User: The target is methylmalonyl-CoA epimerase from Chloroflexota.

Target sequence: MGIEGLLKVGIAVKDLEEAKRLFGQVFGLASEGEDTYEPLSMRYSLSSLGNMLLELIQPTGPEGPIARFIKNHGEGLQHICFTVSDIEEVMKQLKQQGIEFVPESPFELDAAFGRAKFAFARPRAFNGVIVEFVEVVRPAA

Starting nanobody, numbered sequentially along the chain: QVQLVESGGALVQPGGSLRLSCAASGFTVSEYNMRWYRQAPGKEREWVAGMISLINAISYEDSVKGRFTISRDDARNTVYLQMNSLKPEDTAVYYCNVRLNTQYWGQGTQVTVSS

Predicted starting complex, target first:
């Protein structure tokens, strides 16, 4: 069991096209893939940086986790994401240390990079930082 | 020194196929996110395909999905782009790219699909 790497850093923004333009102009970070995830009312853009990704995330409506984050905190760093080889075992070990997850079980979906399992730890345990864990079950073809 | 050298660009008929190569030196291709970009005349450089090293995953720009395949040969430290069912709109200079301490580009290889 263990953390295999830092996959991405997610930044909540109000205007994805403006943020893409700014990060492109200032840092040379071009958009390298975009998608909308309707169940969570968010649209995102990915850029590669070394072996990790920068993710810019805009809400697509007034509801959902990104919209709530912006309402409560403004735009900014919303989460970090680690890759793991066995998400159920990682969650089990962290729960034994008192770490809470919402939801309590990992959820599975098709992401841009393949079929994956996801888990989100409550930020309280990590000094206010939302921590995501990802296990890739089947890479994209 | 980090260096990327593309090759394999050619003139092809619509519906044809090409395989581009990107020979890398100065770093290990399997350790970083390798990408292909292209630039058509009068247009900005655009992302085409990429590899995400940490999870061994691949992604493609929508217009090339199902037609293009990115791959790599770790022993040769080389990244490939297999392009099938080529269309006139695929005409561009193709670049491979990596971002380490700074962004590195190859010189590019010209692909021309004549109608």
């Amino acid at each position: 069991m263990g953390i295999e790497g830092l996959l991405k850093v997610g930044i909540a923004v109000k205007d994805l096209e403006e943020a893409k333009r700014l990060f492109g102009q200032v840092f040379g970070l071009a958009s390298e893939g975009e998608d909308t995830y309707e169940p969570l009312s968010m649209r995102y853009s990915l850029s590669s940086l070394g072996n990790m990704l920068l993710e810019l995330i805009q809400p697509t409506g007034p509801e959902g986790p990104i919209a709530r984050f912006i309402k409560n905190h403004g735009e900014g760093l919303q989460h970090i994401c680690f890759t793991v080889s066995d998400i159920e075992e990682v969650m089990k070990q962290l729960k034994q240390q008192g770490i809470e997850f919402v939801p309590e079980s990992p959820f599975e979906l098709d992401a841009a990079f393949g079929r994956a399992k996801f888990a989100f730890a409550r930020p309280r345990a990590f000094n206010g930082v939302i921590v995501e864990f990802v296990e890739v079950v089947r890479p994209a073809a | 020194q980090v260096q990327l050298v593309e090759s394999g660009g050619a003139l092809v008929q619509p519906g044809g196929s090409l395989r581009l190569s990107c020979a890398a030196s100065g770093f290990t291709v399997s350790e970083y996110n390798m990408r292909w970009y292209r630039q058509a005349p009068g247009k900005e450089r655009e992302w085409v395909a990429g590899m995400i090293s940490l999870i061994n995953a691949i992604s493609y720009e929508d217009s090339v999905k199902g037609r293009f395949t990115i791959s790599r040969d770790d022993a040769r430290n080389t990244v490939y782009l297999q392009m099938n069912s080529l269309k006139p709109e695929d005409t561009a200079v193709y670049y491979c790219n990596v971002r380490l301490n700074t962004q590195y580009w190859g010189q590019g290889t010209q692909v021309t699909v004549s109608s």

Reply: Every structure and binding outcome here is a computational prediction, with nothing measured.

User: What do Y32M, L54I, I58R and R99K do to the nanobody in the first round?

Reply: Together they make it bind worse in the prediction. Originally, binder Tyr32 rests on target Gly50, Leu54 meets target Gly5, Leu7 and Asn51, and Ile58 hardly engages. Binder Arg99 hydrogen-bonds to the target backbone at Phe27 and Gly28. The variant has no reliable pose, so no single substitution can be blamed. The starting design remains the baseline.

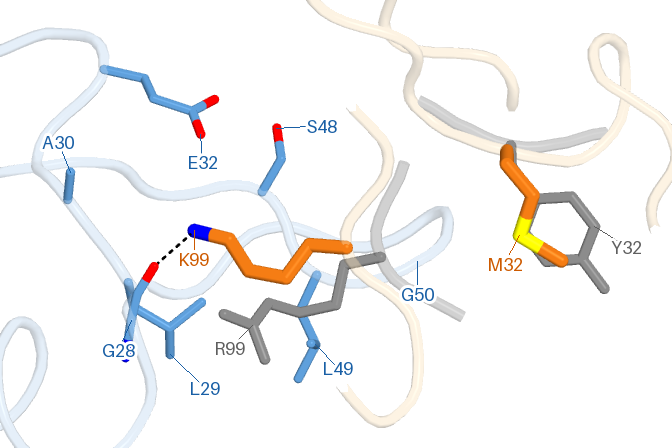
R99K and Y32M near target Gly28, Leu49 and Gly50, with old side chains gray, new ones orange and target residues blue. These views use one predicted model apiece and draw its polar contacts as dashes; the text counts only contacts that most of the models share.

User: What about I55P alone?

Reply: It is predicted to bind worse and is dropped. Binder Ile55, in CDR2, lies against a hydrophobic patch of target Leu7, Phe113 and Val136. With proline, the model cannot place the nanobody confidently. Proline restricts the backbone and lacks an amide hydrogen, so it may distort the loop.

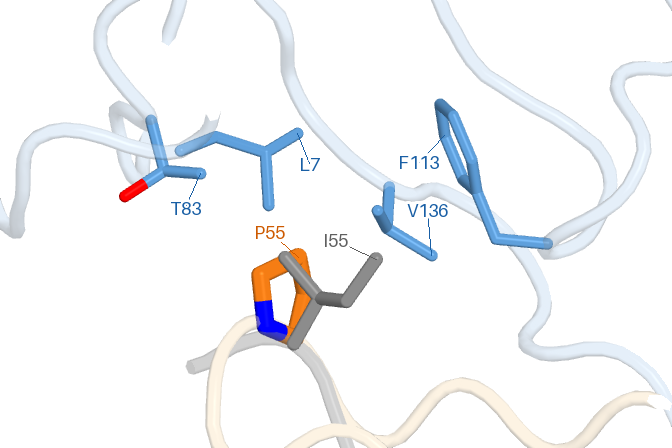
I55P overlaid on the baseline pose, near target Leu7, Phe113 and Val136.

User: And R35W, in CDR1?

Reply: Predicted binding is worse, so the baseline stays. Binder Arg35 touches target Ser48 and forms a salt bridge with target Glu32. Tryptophan yields no dependable pose. It removes the charge and adds a rigid, bulky ring, and this round cannot separate those effects.

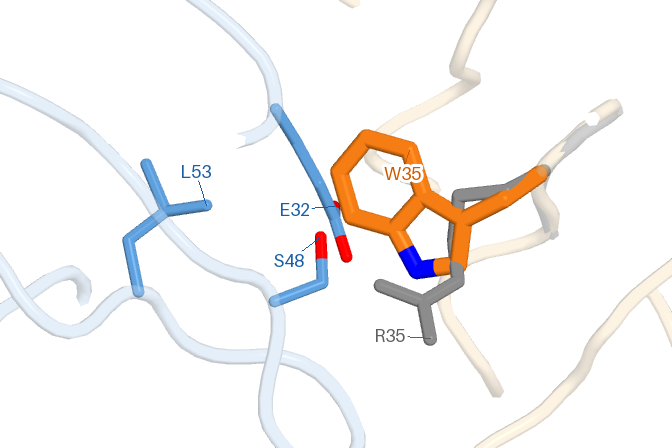
R35W overlaid on the baseline pose, near target Glu32 and Ser48.

User: How do Y32F, N33D, L54S and R99Y fare?

Reply: This set is also predicted to bind worse and is discarded. Binder Asn33 hydrogen-bonds to target Ser48 and the backbones of Gly50 and Met52. Aspartate cannot donate side-chain hydrogen bonds and might upset that network, but the pose is uncertain and three other positions change too.

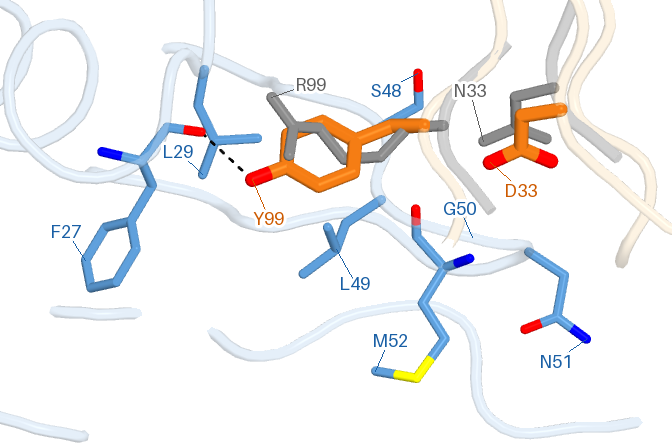
N33D and R99Y near target Ser48, Gly50 and Met52.

User: What happens with I55V and I58T?

Reply: The pair is predicted to bind far better and becomes the baseline. Binder Val55 keeps target Leu7 and Val136 and picks up Thr83, while target Phe113 now meets binder Ile52 instead. Where binder Ile58 only grazed target Ala112 and Ala140, Thr58 hydrogen-bonds to the Ala140 backbone, including through its own main chain. The smaller side chains may let CDR2 settle closer, though neither is tested alone.

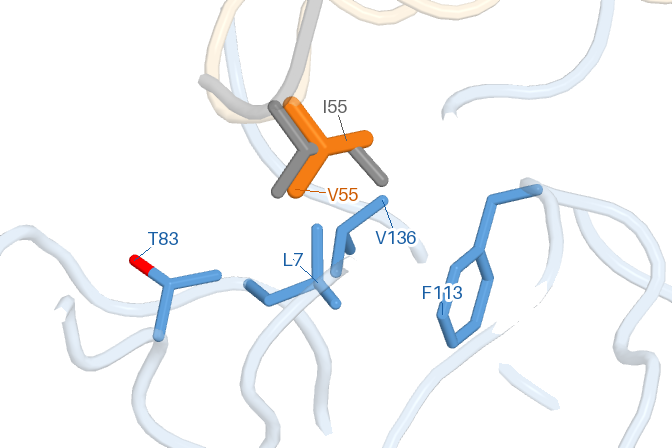
I55V near target Leu7, Thr83, Phe113 and Val136.

User: Building on that, what do E31Y and T58M do?

Reply: They are predicted to bind far worse, so Glu31 and Thr58 stay. Binder residue 31 only brushes target Asn51 either way. Met58 keeps the main-chain bond to target Ala140 but loses threonine's additional hydrogen bond. Met58 and binder Tyr60 gain contact with target Ala141, while binder Tyr37 leaves target Ala30. These modest shifts do not clearly explain so large a drop.

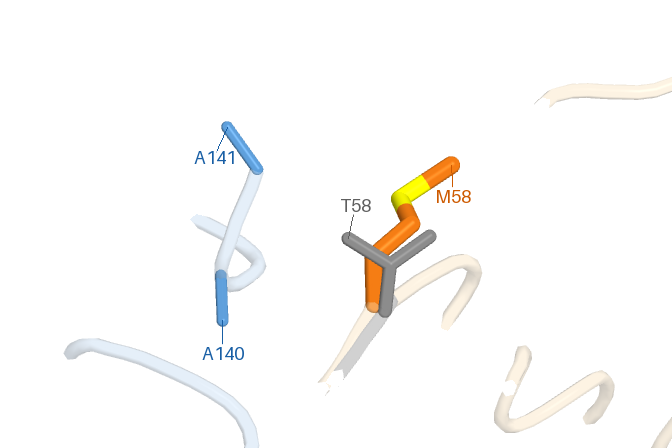
T58M near target Ala140 and Ala141.

User: What about R99M, in CDR3?

Reply: Methionine is predicted to bind better and joins the baseline. Arginine's hydrogen bonds to the target Phe27 and Gly28 backbone disappear, but Met99 still lies against target Leu29 and Leu49 and keeps the main-chain bond to Gly50. Binder Gln103 now bonds to the Gly28 backbone, while binder Tyr37 loses its bond to target Glu32. A flexible, uncharged side chain plausibly suits the two leucines better.

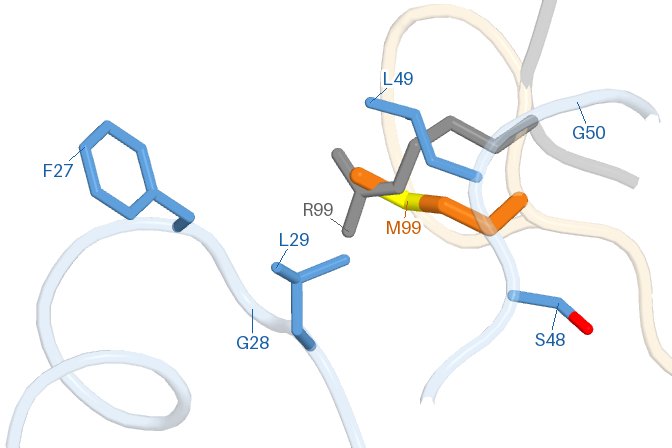
R99M near target Phe27, Gly28, Leu29 and Leu49.

User: And N33K, R35H, L54P and T58D together?

Reply: The prediction is far worse binding, and none is kept. The substitutions put at risk binder Asn33's hydrogen bonds, Arg35's salt bridge, Leu54's packing and Thr58's hold on target Ala140. No trustworthy pose emerges to show which matters most.

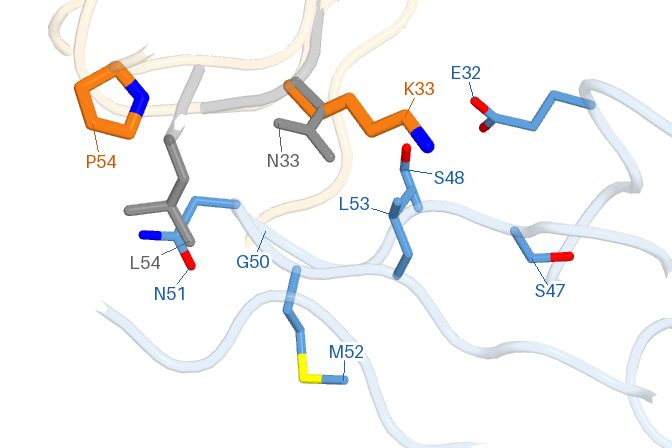
N33K and L54P overlaid on the baseline pose, near target Ser48, Asn51 and Met52.

User: What does V55P do in this background?

Reply: It is predicted to bind far worse, so valine stays. Binder Val55 sits against target Val136 in the baseline, whereas proline again leaves the pose unresolved. Since proline and valine are similar in size, backbone geometry is a likelier cause than bulk.

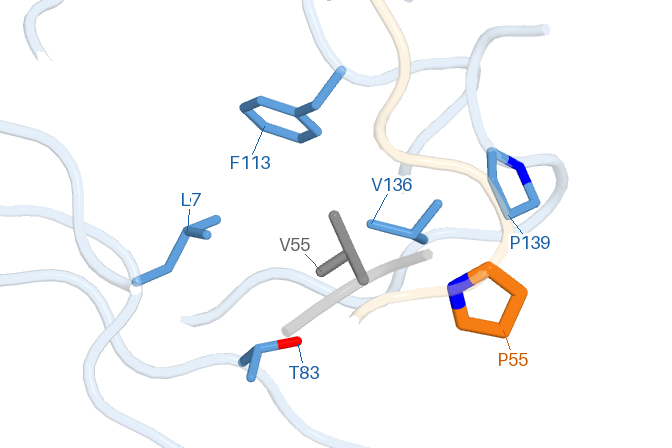
V55P overlaid on the baseline pose, near target Leu7 and Val136.

User: How about E31Q, L54R, A57W and T58R?

Reply: Far worse binding is predicted, and the baseline is unchanged. Binder Ala57 nestles against target Phe113, Pro139 and Ala140, where tryptophan may not fit. Arg54 would also bring a charge toward target Leu7. Both explanations are tentative, since the variant has no convincing pose.

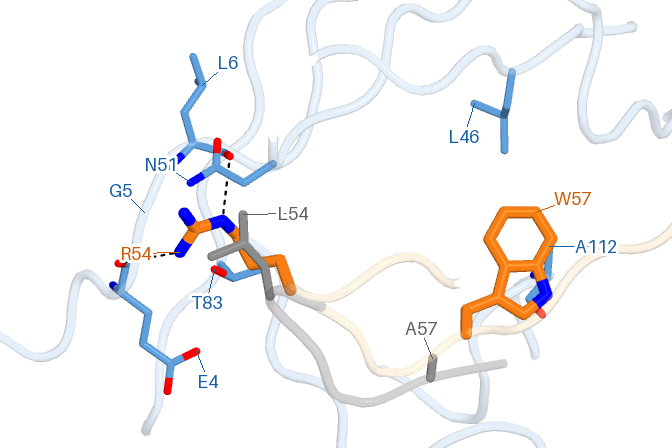
L54R and A57W near target Gly5, Asn51 and Ala112.

User: What comes of I52V, S53R, V55T and L100S?

Reply: This variant is predicted to bind far worse and is set aside. Binder Ile52 contacts target Leu53 and Phe113, while binder Ser53 and Leu100 are peripheral. Shortening Ile52 and making Val55 polar could weaken the hydrophobic contact, although the model offers no firm pose to check.

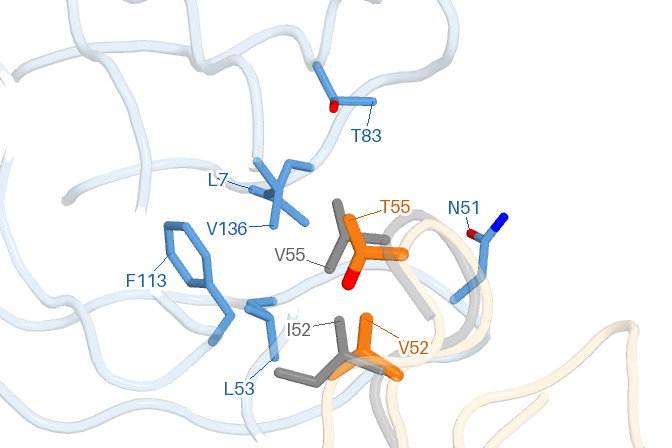
I52V and V55T overlaid on the baseline pose, near target Leu53, Phe113 and Val136.

User: And Y32F, R35G, N56K and T58R?

Reply: The combination is predicted to bind better, and all four enter the baseline. Binder Phe32 rests on target Gly50 as tyrosine did, and Lys56, like asparagine, only skims target Pro139. Arg58 keeps the main-chain bond to target Ala140, gives up threonine's additional bond and reaches Ala141. Gly35 makes no steady contact, so the salt bridge to target Glu32 is dispensable here. That suggests tryptophan's earlier problem is bulk. The contacts do not reveal which substitution brings the gain.

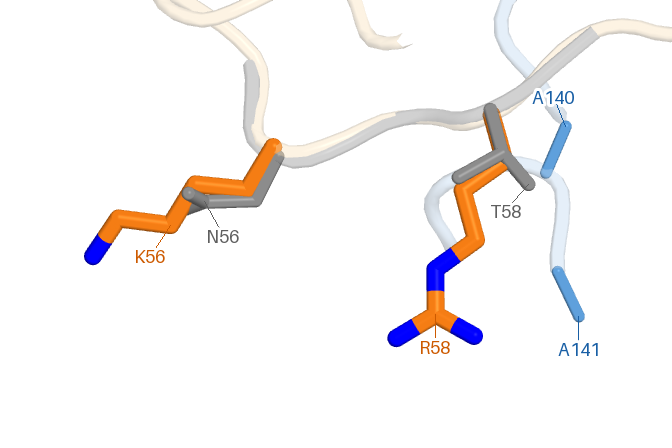
T58R and N56K, shown with target Ala140 and Ala141.

User: What do I52S and S53E do?

Reply: They lead to far worse predicted binding and are not retained. Binder Ile52 leans on target Leu53, and binder Ser53 just reaches target Asn51. The variant cannot be placed with confidence. Losing the hydrophobic side chain or adding a charge beside it could each be responsible.

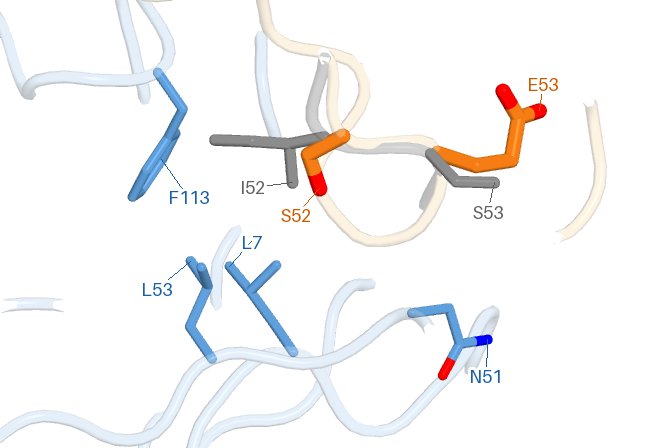
I52S and S53E overlaid on the baseline pose, near target Asn51 and Leu53.

User: What about L54S with S59T?

Reply: Predicted binding is about the same, so the baseline stands. Binder Leu54 lies against target Gly5, Leu7 and Asn51, while serine only brushes the last two. Binder Thr59 stays marginal, near target Ala112 and Phe113. Elsewhere, binder Gln103 gains packing on target Gly28 and binder Ala57 loses target Pro139. Leu54 thus seems less important than its contacts suggest.

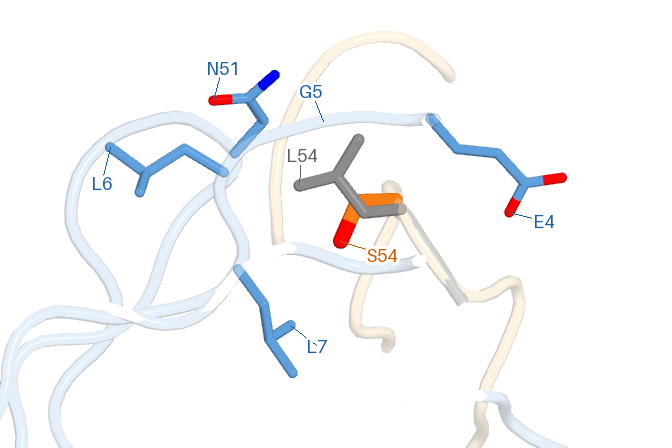
L54S near target Gly5, Leu7 and Asn51.

User: How do S53R, L54I, V55I and M99K turn out?

Reply: They are predicted to bind far worse and are left out. Binder Val55 now touches target Leu7, Thr83, Phe113 and Val136, and isoleucine could crowd it. Lys99 would return a charge beside target Leu29 and Leu49. With no reliable pose, the substitutions at 53 and 54 remain suspects too.

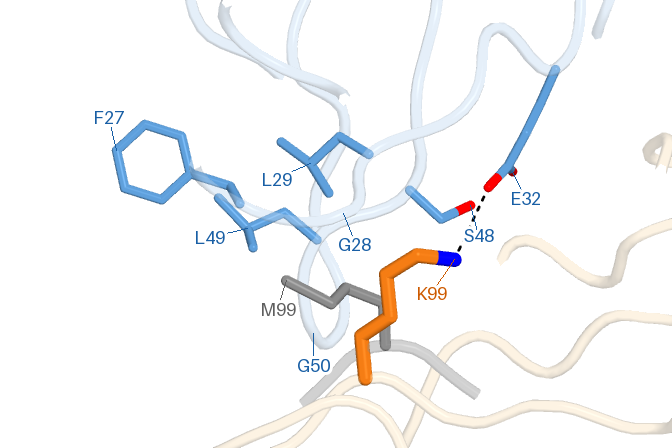
M99K near target Leu29, Leu49 and Gly50.

User: And F32S with A57D?

Reply: The pair gives far worse predicted binding, so neither carries forward. Serine removes the binder's ring from target Gly50, and aspartate puts a charge where binder Ala57 meets target Phe113 and Pro139. Either could cost nonpolar contact, but the pose is too uncertain to tell.

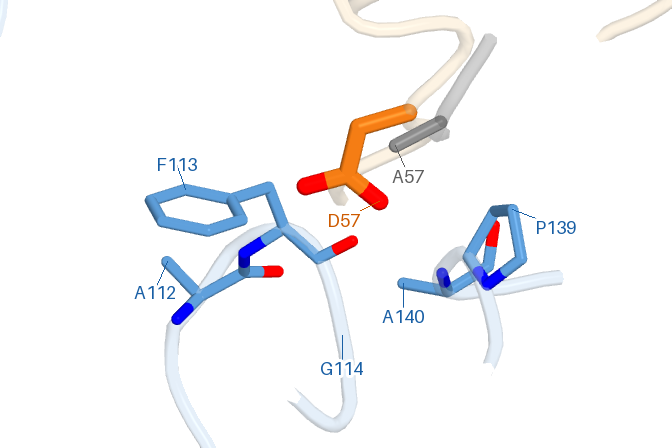
A57D overlaid on the baseline pose, near target Phe113 and Pro139.

User: What does L100F do?

Reply: It is predicted to bind about as well, and leucine stays. Binder Leu100 only grazes target Leu49 and Gly50, and phenylalanine only grazes Leu49. The larger ring apparently finds little to engage.

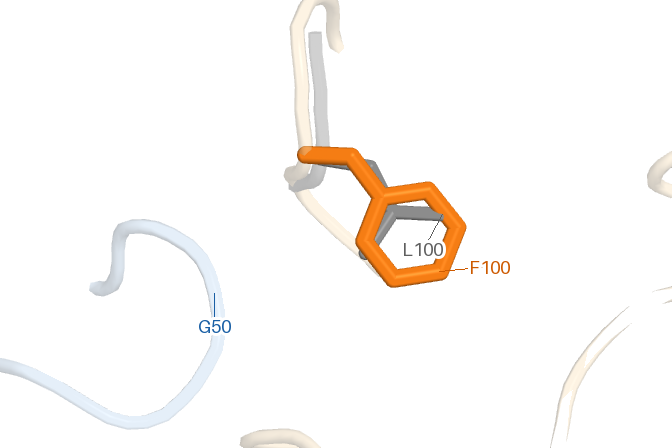
L100F near target Gly50.

User: Which design is best overall?

Reply: The baseline carrying Y32F, R35G, I55V, N56K, I58R and R99M. It is predicted to bind far better than the start, with a confidently modelled interface.

Its sequence: QVQLVESGGALVQPGGSLRLSCAASGFTVSEFNMGWYRQAPGKEREWVAGMISLVKARSYEDSVKGRFTISRDDARNTVYLQMNSLKPEDTAVYYCNVMLNTQYWGQGTQVTVSS

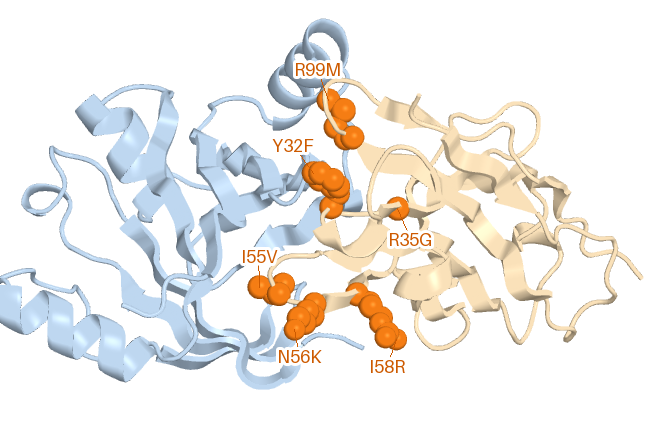
The final complex, with the target pale blue, the binder pale orange and side chains that differ from the start as orange spheres.

User: What does this target want from a binder?

Reply: The predictions favor nonpolar packing held in place by backbone hydrogen bonds. Around the target's Gly50 loop, they favor methionine at binder position 99, against target Leu29 and Leu49. Every improved design also keeps an aromatic ring at binder position 32 and the hydrogen-bonding Asn33, though neither is tested alone.

At the target's Leu7, Phe113 and Val136 patch, the favored CDR2 has compact hydrophobic residues: Ile52, Val55 and Ala57. Binder position 58 bonds through its main chain to target Ala140, with threonine or arginine in the improved designs. Binder positions 54 and 100 tolerate some change, and the salt bridge from 35 is optional.

The clearest things to avoid in the binder are proline at 55 and tryptophan at 35. Charges at 33, 53 or 57, serine at 52 and lysine at 99 also accompany worse predicted binding, but only alongside other substitutions, so those warnings are less certain.